The target is DNA packaging protein.

Target sequence: MNDVTKVSDITVEKLADYLRLSDLTVEDETLLHTLLNVSKTFITKYTGRENLDDFPDFVIVVYLLCQDMYDNRTLYVDKGDFNQTVQTILGMHSINLL

Starting minibinder: NNNGGSADEEERRLASQVFWKMGQHEAKRLLAAMDNRPPRPLTEREREAFHGKAAFLRAAVEALLDPDQKAYLRRQLEEFERKLAELEAASQ

The two are predicted to dock like this:
């Protein structure tokens, strides 16, 4: 049923499903698109990897980053670290292994 | 209108949030790793990895909107770069 296997497969509709959102307005779609763009840019900068589709494990990282940003979008203060799954996967696939 | 910004401003605000969360974590981790590293020459792989992490922290500093967060992370980055330069000098 879910056929997302690489980062480029993640559409606004797939992200909305993950966030349990329905009946999207144009403003909602713009926000979700923004979340995807920010997440991809962050993964690229953190890992040094430019082709995110090479790493299927990045799919869940995009979803988790988008969820964090969505849940805190109305707050000006971050409330902690990203979950351990994000940190583990990004560390595993980073050019910058330390 | 209650939104207070364009889509581009929202993108920068969200990017600032995520880069701050991970940037401060990474800066602390990297500085601790440098402080706890036993004395030995840098390998080429280590040197590339450290420079990659500096590049990430530099990108994080650039992405931050809050001047206090930006100043904090810039100070951490400068300290990390200083320690790395010392290691490189000692390693030839």
């Amino acid at each position: 049923m879910n056929d997302v296997t690489k980062v480029s497969d993640i559409t606004v509709e797939k992200l909305a499903d993950y966030l349990r959102l329905s009946d999207l307005t144009v403003e909602d779609e713009t926000l979700l698109h923004t979340l995807l763009n920010v997440s991809k840019t962050f993964i690229t900068k953190y890992t040094g990897r430019e082709n995110l589709d090479d790493f299927p494990d990045f799919v869940i990282v995009v979803y988790l980053l988008c969820q964090d940003m969505y849940d805190n979008r109305t707050l000006y203060v971050d409330k902690g670290d990203f979950n351990q799954t994000v940190q583990t996967i990004l560390g595993m696939h980073s050019i910058n292994l330390l | 209108n209650n939104n207070g910004g364009s889509a581009d401003e929202e993108e920068r605000r969200l990017a600032s949030q995520v880069f701050w969360k991970m940037g401060q974590h990474e800066a602390k981790r990297l500085l601790a790793a440098m402080d706890n590293r036993p004395p030995r020459p840098l390998t080429e792989r280590e040197r590339e990895a450290f420079h990659g992490k500096a590049a990430f922290l530099r990108a994080a500093v650039e992405a931050l909107l809050d001047p206090d967060q930006k100043a904090y992370l810039r100070r951490q980055l400068e300290e990390f770069e200083r320690k790395l330069a010392e290691l490189e000098a000692a390693s030839q």

All structures and binding changes described here are computed predictions, not laboratory observations.

Problem: Could H to S at position 25, with G to N at position 52, cost the binder some of its grip?

Solution: Yes, the predicted grip loosens. In helix 1, S25 loses histidine's hydrogen bond to target Q87, probably for lack of reach, while N52 in helix 2 only grazes the target. Either substitution could be responsible. The starting design remains the parent, the best design so far, which only an improved mutant replaces.

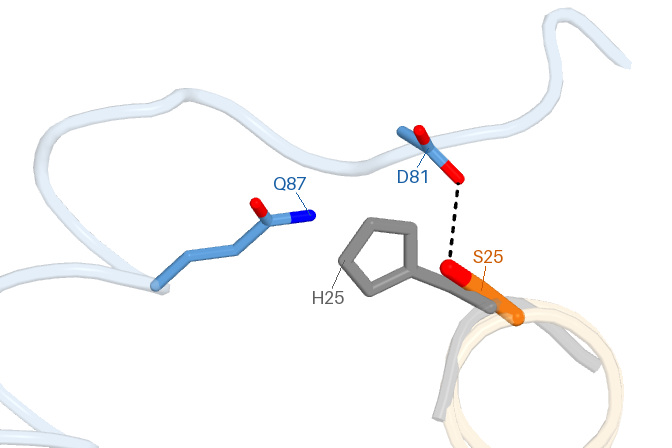
H to S at position 25 near target D81 and Q87, with the old side chain gray, the new one orange and target residues blue. The close-ups each come from a single predicted structure, whose polar contacts are dashed; a bond that most other predictions lack is treated as absent in the text.

Problem: True or false: F to L at position 19, with K to A at position 53, changes binding very little.

Solution: False; predicted binding deteriorates sharply. The parent's F19 (helix 1) rests against target F42 and K45, and its K53 (helix 2) against target L98. The mutant cannot be placed reliably, so its contacts are unknown.

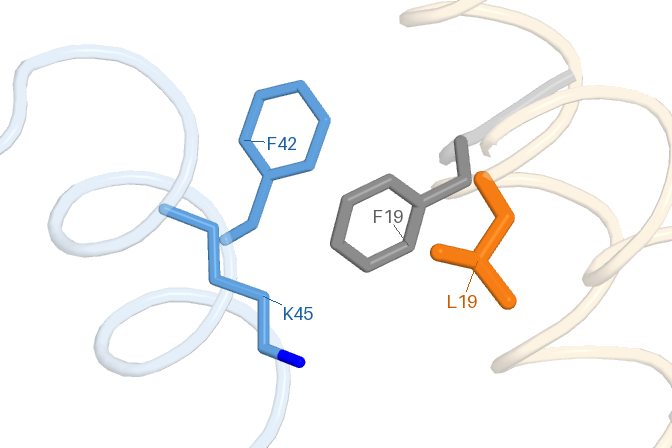
F to L at position 19, with target F42 and K45.

Problem: If E to N at position 11 and A to V at position 49 were made, would binding suffer?

Solution: Yes, predicted binding would suffer greatly. Binder position 11 (helix 1) still meets target T34. V49 (helix 2) keeps target N96 and L98 and adds L97, but binder K53 loses L98. Branched valine may crowd the target's tail, though neither substitution is tested alone.

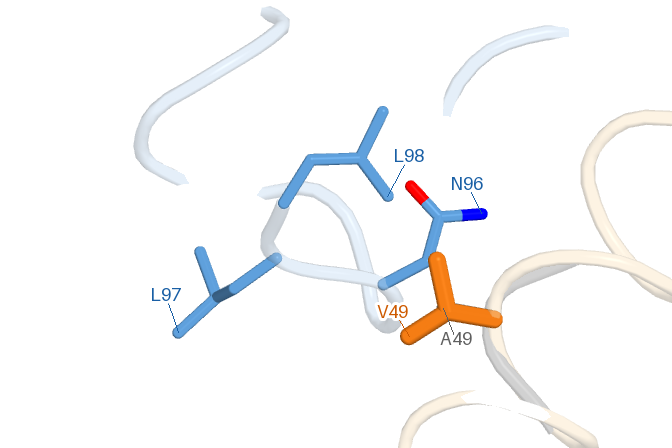
A to V at position 49, with target N96, L97 and L98.

Problem: Does H to Q at position 25 hurt binding?

Solution: No, predicted binding is essentially unchanged, and the parent stays. Glutamine preserves the hydrogen bond to target Q87, adds others to the backbone of G80 and F82, and lies against D81. The extra contacts bring no evident gain.

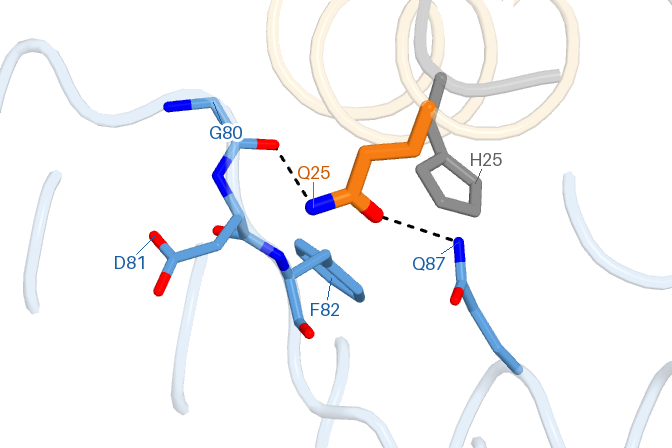
H to Q at position 25, with target G80, D81, F82 and Q87.

Problem: Could K to F at position 21 weaken the binder's grip?

Solution: Yes, the modelled grip loosens. This helix 1 lysine forms a salt bridge with target D68 and touches D81 and F82. Phenylalanine retains only F82, suggesting that the charge matters.

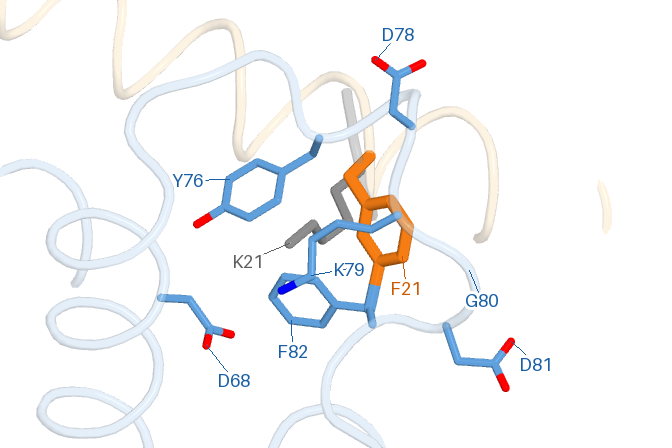
K to F at position 21, with target D68, D81 and F82.

Problem: True or false: compared with the parent, E to Q at position 26 changes binding very little.

Solution: False; computed binding deteriorates. In helix 1, both side chains lean on target Y46 and hydrogen-bond to it, so the contacts do not explain the loss. A charged carboxylate may accept that bond better than an amide.

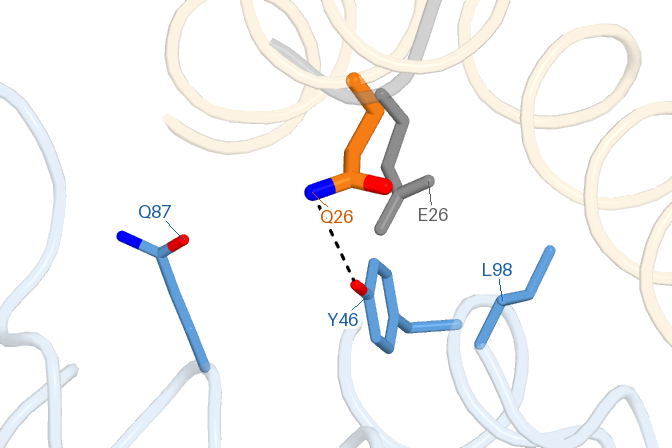
E to Q at position 26, with target Y46.

Problem: If L to I at position 14 were made, would binding suffer?

Solution: No, it is predicted to hold steady, and the parent keeps leucine. From helix 1, isoleucine still reaches target L35 and M69 and adds V38. This hydrophobic patch seems to accept either shape.

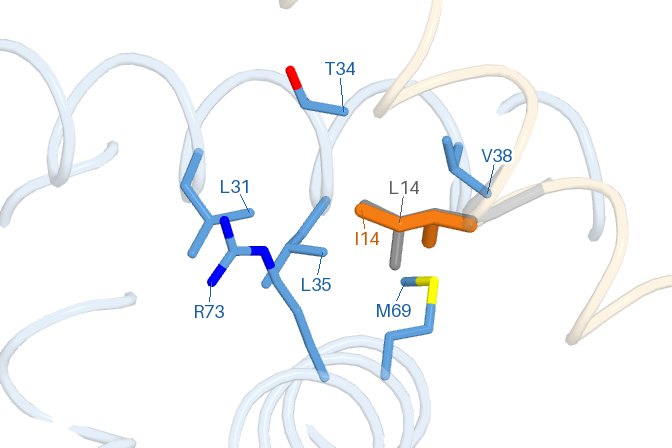
L to I at position 14, with target L35, V38 and M69.

Problem: Does E to D at position 11, with E to N at position 48, hurt binding?

Solution: Yes, it hurts predicted binding. Binder D11 adds a hydrogen bond to target T34, and position 48 (helix 2) still only brushes target N96. Elsewhere, binder M22 gains target Q87, while binder K53 loses target L98, a loss that may outweigh the gains.

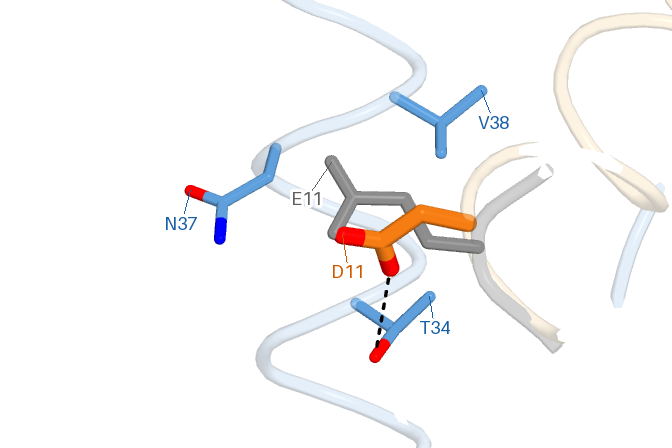
E to D at position 11, with target T34, N37 and V38.

Problem: Could F to R at position 56 cost the binder some grip?

Solution: Yes, the predicted grip loosens drastically. The parent's F56, in helix 2, sits against target F42 and Y46, whereas the mutant has no dependable bound arrangement. A charged side chain probably suits this aromatic surface poorly.

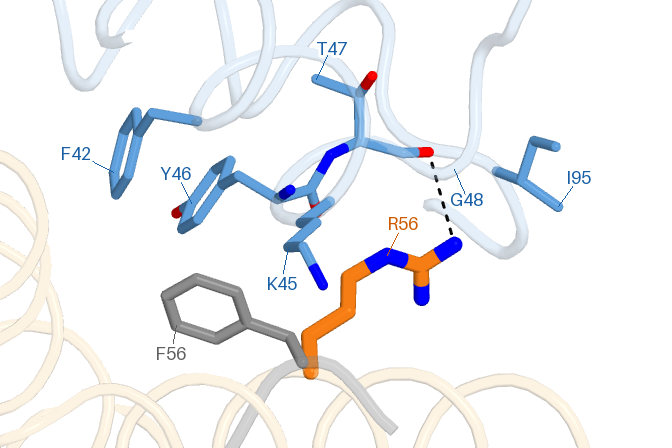
F to R at position 56, with target F42, K45 and Y46.

Problem: True or false: K to E at position 53 makes little difference to binding.

Solution: False; modelled binding deteriorates. The side chain trades target L98 for N96. Since L98 ends the target chain, its terminal carboxylate may favor lysine and repel glutamate.

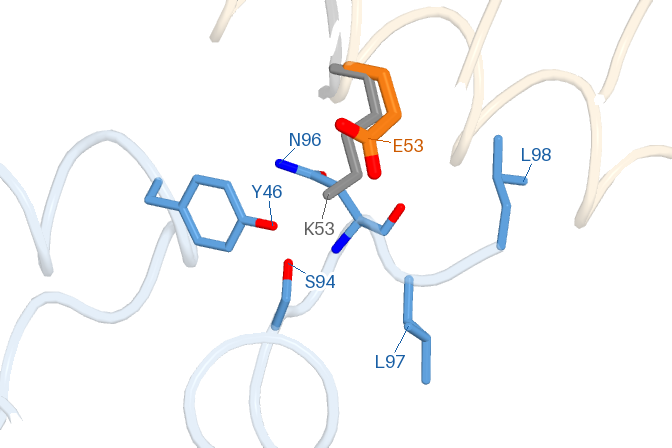
K to E at position 53, with target N96 and L98.

Problem: If K to Y at position 21 were made, would binding suffer?

Solution: Yes, binding is expected to suffer. Tyrosine gives up the salt bridge to target D68 and only skims F82. Binder L14 and K53 also lose target L35 and L98, respectively. Even a ring with a hydroxyl seems a poor replacement for the charge.

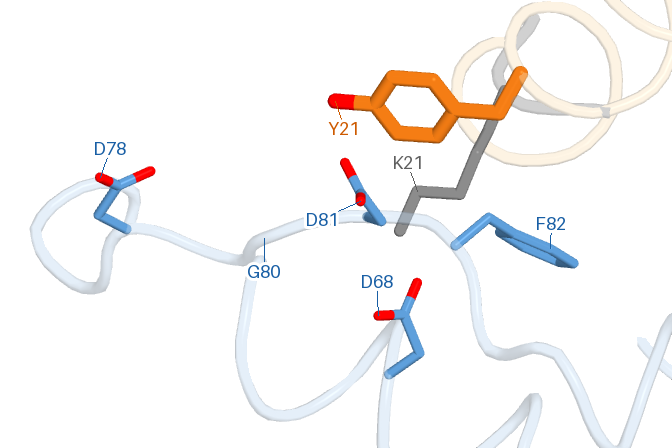
K to Y at position 21, with target D68, D81 and F82.

Problem: Does A to D at position 59 hurt binding?

Solution: No, it helps predicted binding, and this mutant becomes the parent. Both residues touch target K45 from helix 2, while binder A15 loses target V38. These contacts alone do not explain the gain, but attraction between aspartate and lysine plausibly does.

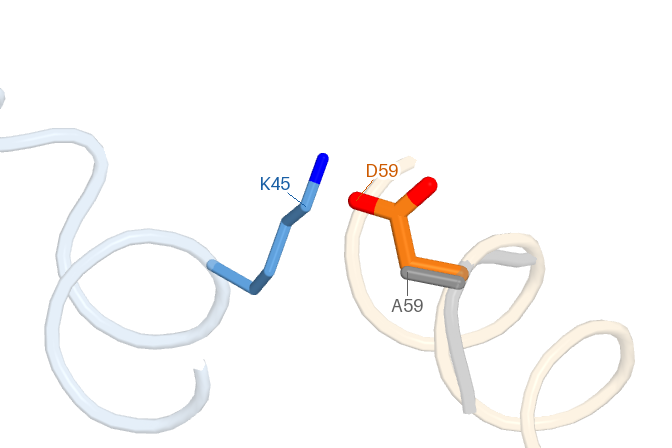
A to D at position 59, with target K45.

Problem: Could E to D at position 10, with F to E at position 19, loosen the binder's grip?

Solution: Yes, the computed grip weakens. In helix 1, D10 loses a glancing contact with target L31. Binder E19 still meets target F42 and forms a salt bridge with K45, which may not repay the lost aromatic packing, though either substitution could contribute.

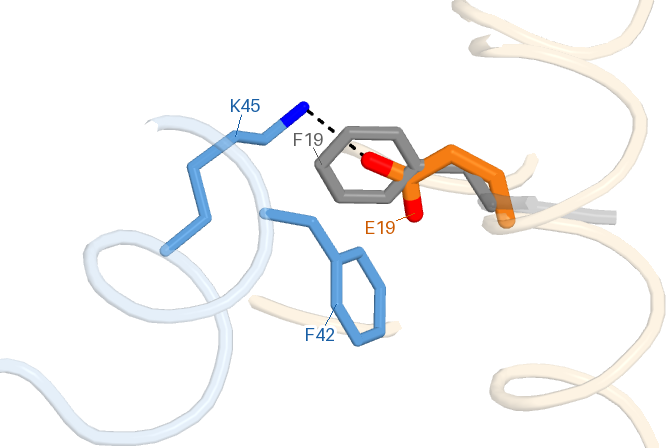
F to E at position 19, with target F42 and K45.

Problem: True or false: Q to R at position 17 changes binding very little.

Solution: False; predicted binding improves, and R17 joins D59 in the parent. This helix 1 glutamine scarcely reaches target N72. Arginine hydrogen-bonds to the backbone of target N72 and L75 and lies against D78, while binder A15 regains target V38. Arginine's length and hydrogen-bond donors probably suit this loop.

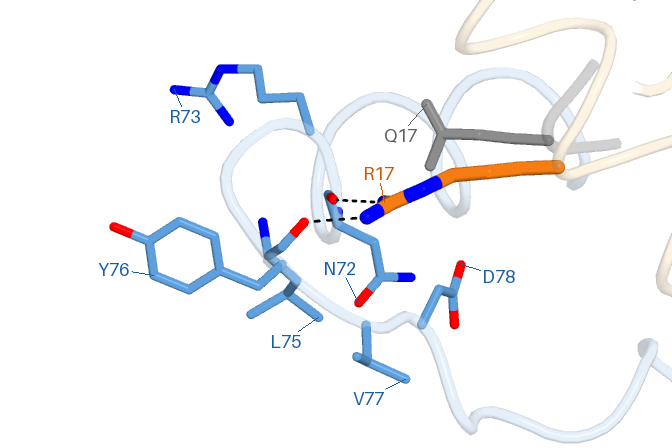
Q to R at position 17, with target N72, L75 and D78.

Problem: If A to E at position 49 were made, would binding suffer?

Solution: Yes, modelled binding would suffer badly. Glutamate keeps target N96 but loses L98. Binder F50 also parts from L98, and binder K53 from N96. A larger, charged residue seems to dislodge the target's tail.

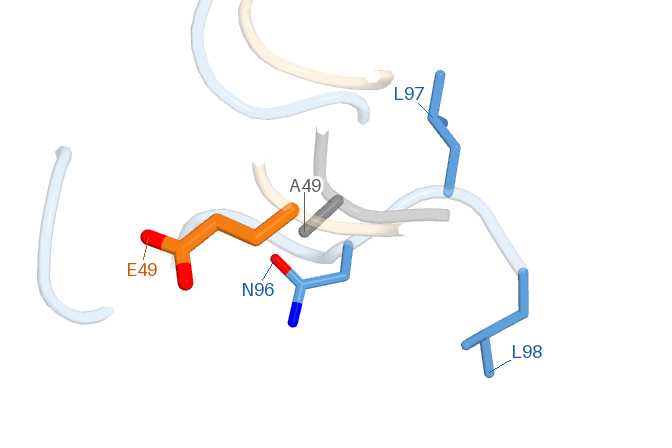
A to E at position 49, with target N96, L97 and L98.

Problem: Does E to L at position 10 hurt binding?

Solution: No, predicted binding is about the same, and the substitution is not kept. Leucine settles against target L31 where glutamate has no lasting contact, perhaps too peripherally to matter.

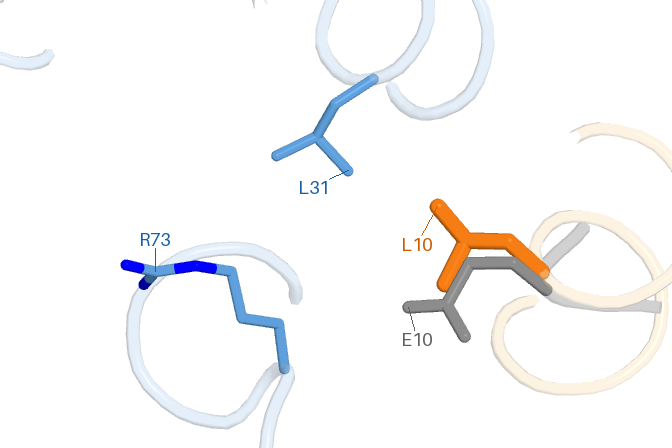
E to L at position 10, with target L31 and R73.

Problem: Could M to W at position 22, with A to K at position 33, cost the binder some grip?

Solution: No, the predicted grip tightens, and both helix 1 substitutions enter the parent. W22 keeps target F42, F82 and Q87 and exchanges Y46 for V86. Where alanine makes no steady contact, K33 rests on target L98 and hydrogen-bonds to its backbone. Fuller hydrophobic packing, a better-held tail or both could explain the gain.

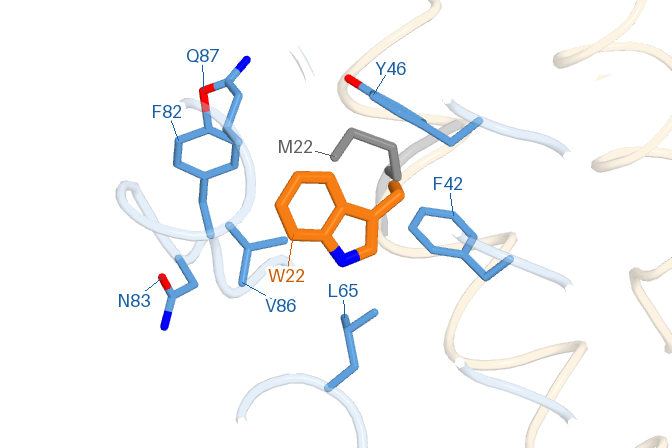
M to W at position 22, with target F42, F82, V86 and Q87.

Problem: True or false: A to E at position 49, with K to S at position 53, changes binding very little.

Solution: False; predicted binding deteriorates, and the parent stays. Both original residues touch target N96 and L98, but E49 keeps only N96 and S53 neither. Binder K33 and F50 also release L98, which probably outweighs binder W22 gaining target Y46.

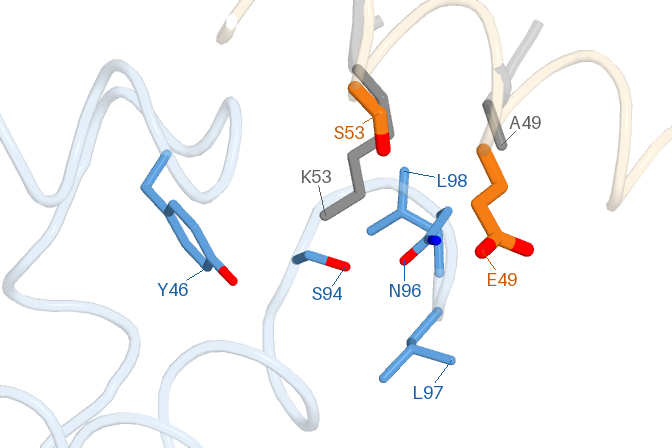
A to E at position 49 and K to S at position 53, with target N96 and L98.

The best design overall carries Q to R at position 17, M to W at position 22, A to K at position 33 and A to D at position 59. It is predicted to bind far better than the start, with a confidently modelled interface.

Final sequence: NNNGGSADEEERRLASRVFWKWGQHEAKRLLAKMDNRPPRPLTEREREAFHGKAAFLRDAVEALLDPDQKAYLRRQLEEFERKLAELEAASQ

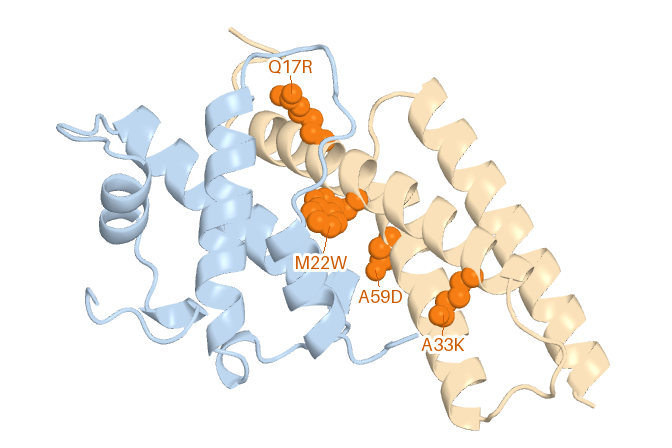
The final complex, with the target pale blue, the binder pale orange and side chains that differ from the start as orange spheres.

The predictions favor a hydrophobic center, with aromatic binder residues F19, W22 and F56 around target F42, and leucine or isoleucine at position 14 against target L35 and M69. Around it they favor matched polar partners: binder R17 bonding to the backbone of target N72, histidine or glutamine at position 25 for target Q87, and glutamate at position 26 for target Y46. Binder K21 and D59 form salt bridges with target D68 and K45, respectively, in the final model. The target's terminal L98 appears best held by a small residue at binder position 49, alongside K33, F50 and K53.

The predictions disfavor aromatic residues at binder position 21, arginine at 56, glutamine at 26 and glutamate at 49 or 53. Mutants that replace E11 or F19, or shorten H25, also fare worse, though each carries a second substitution.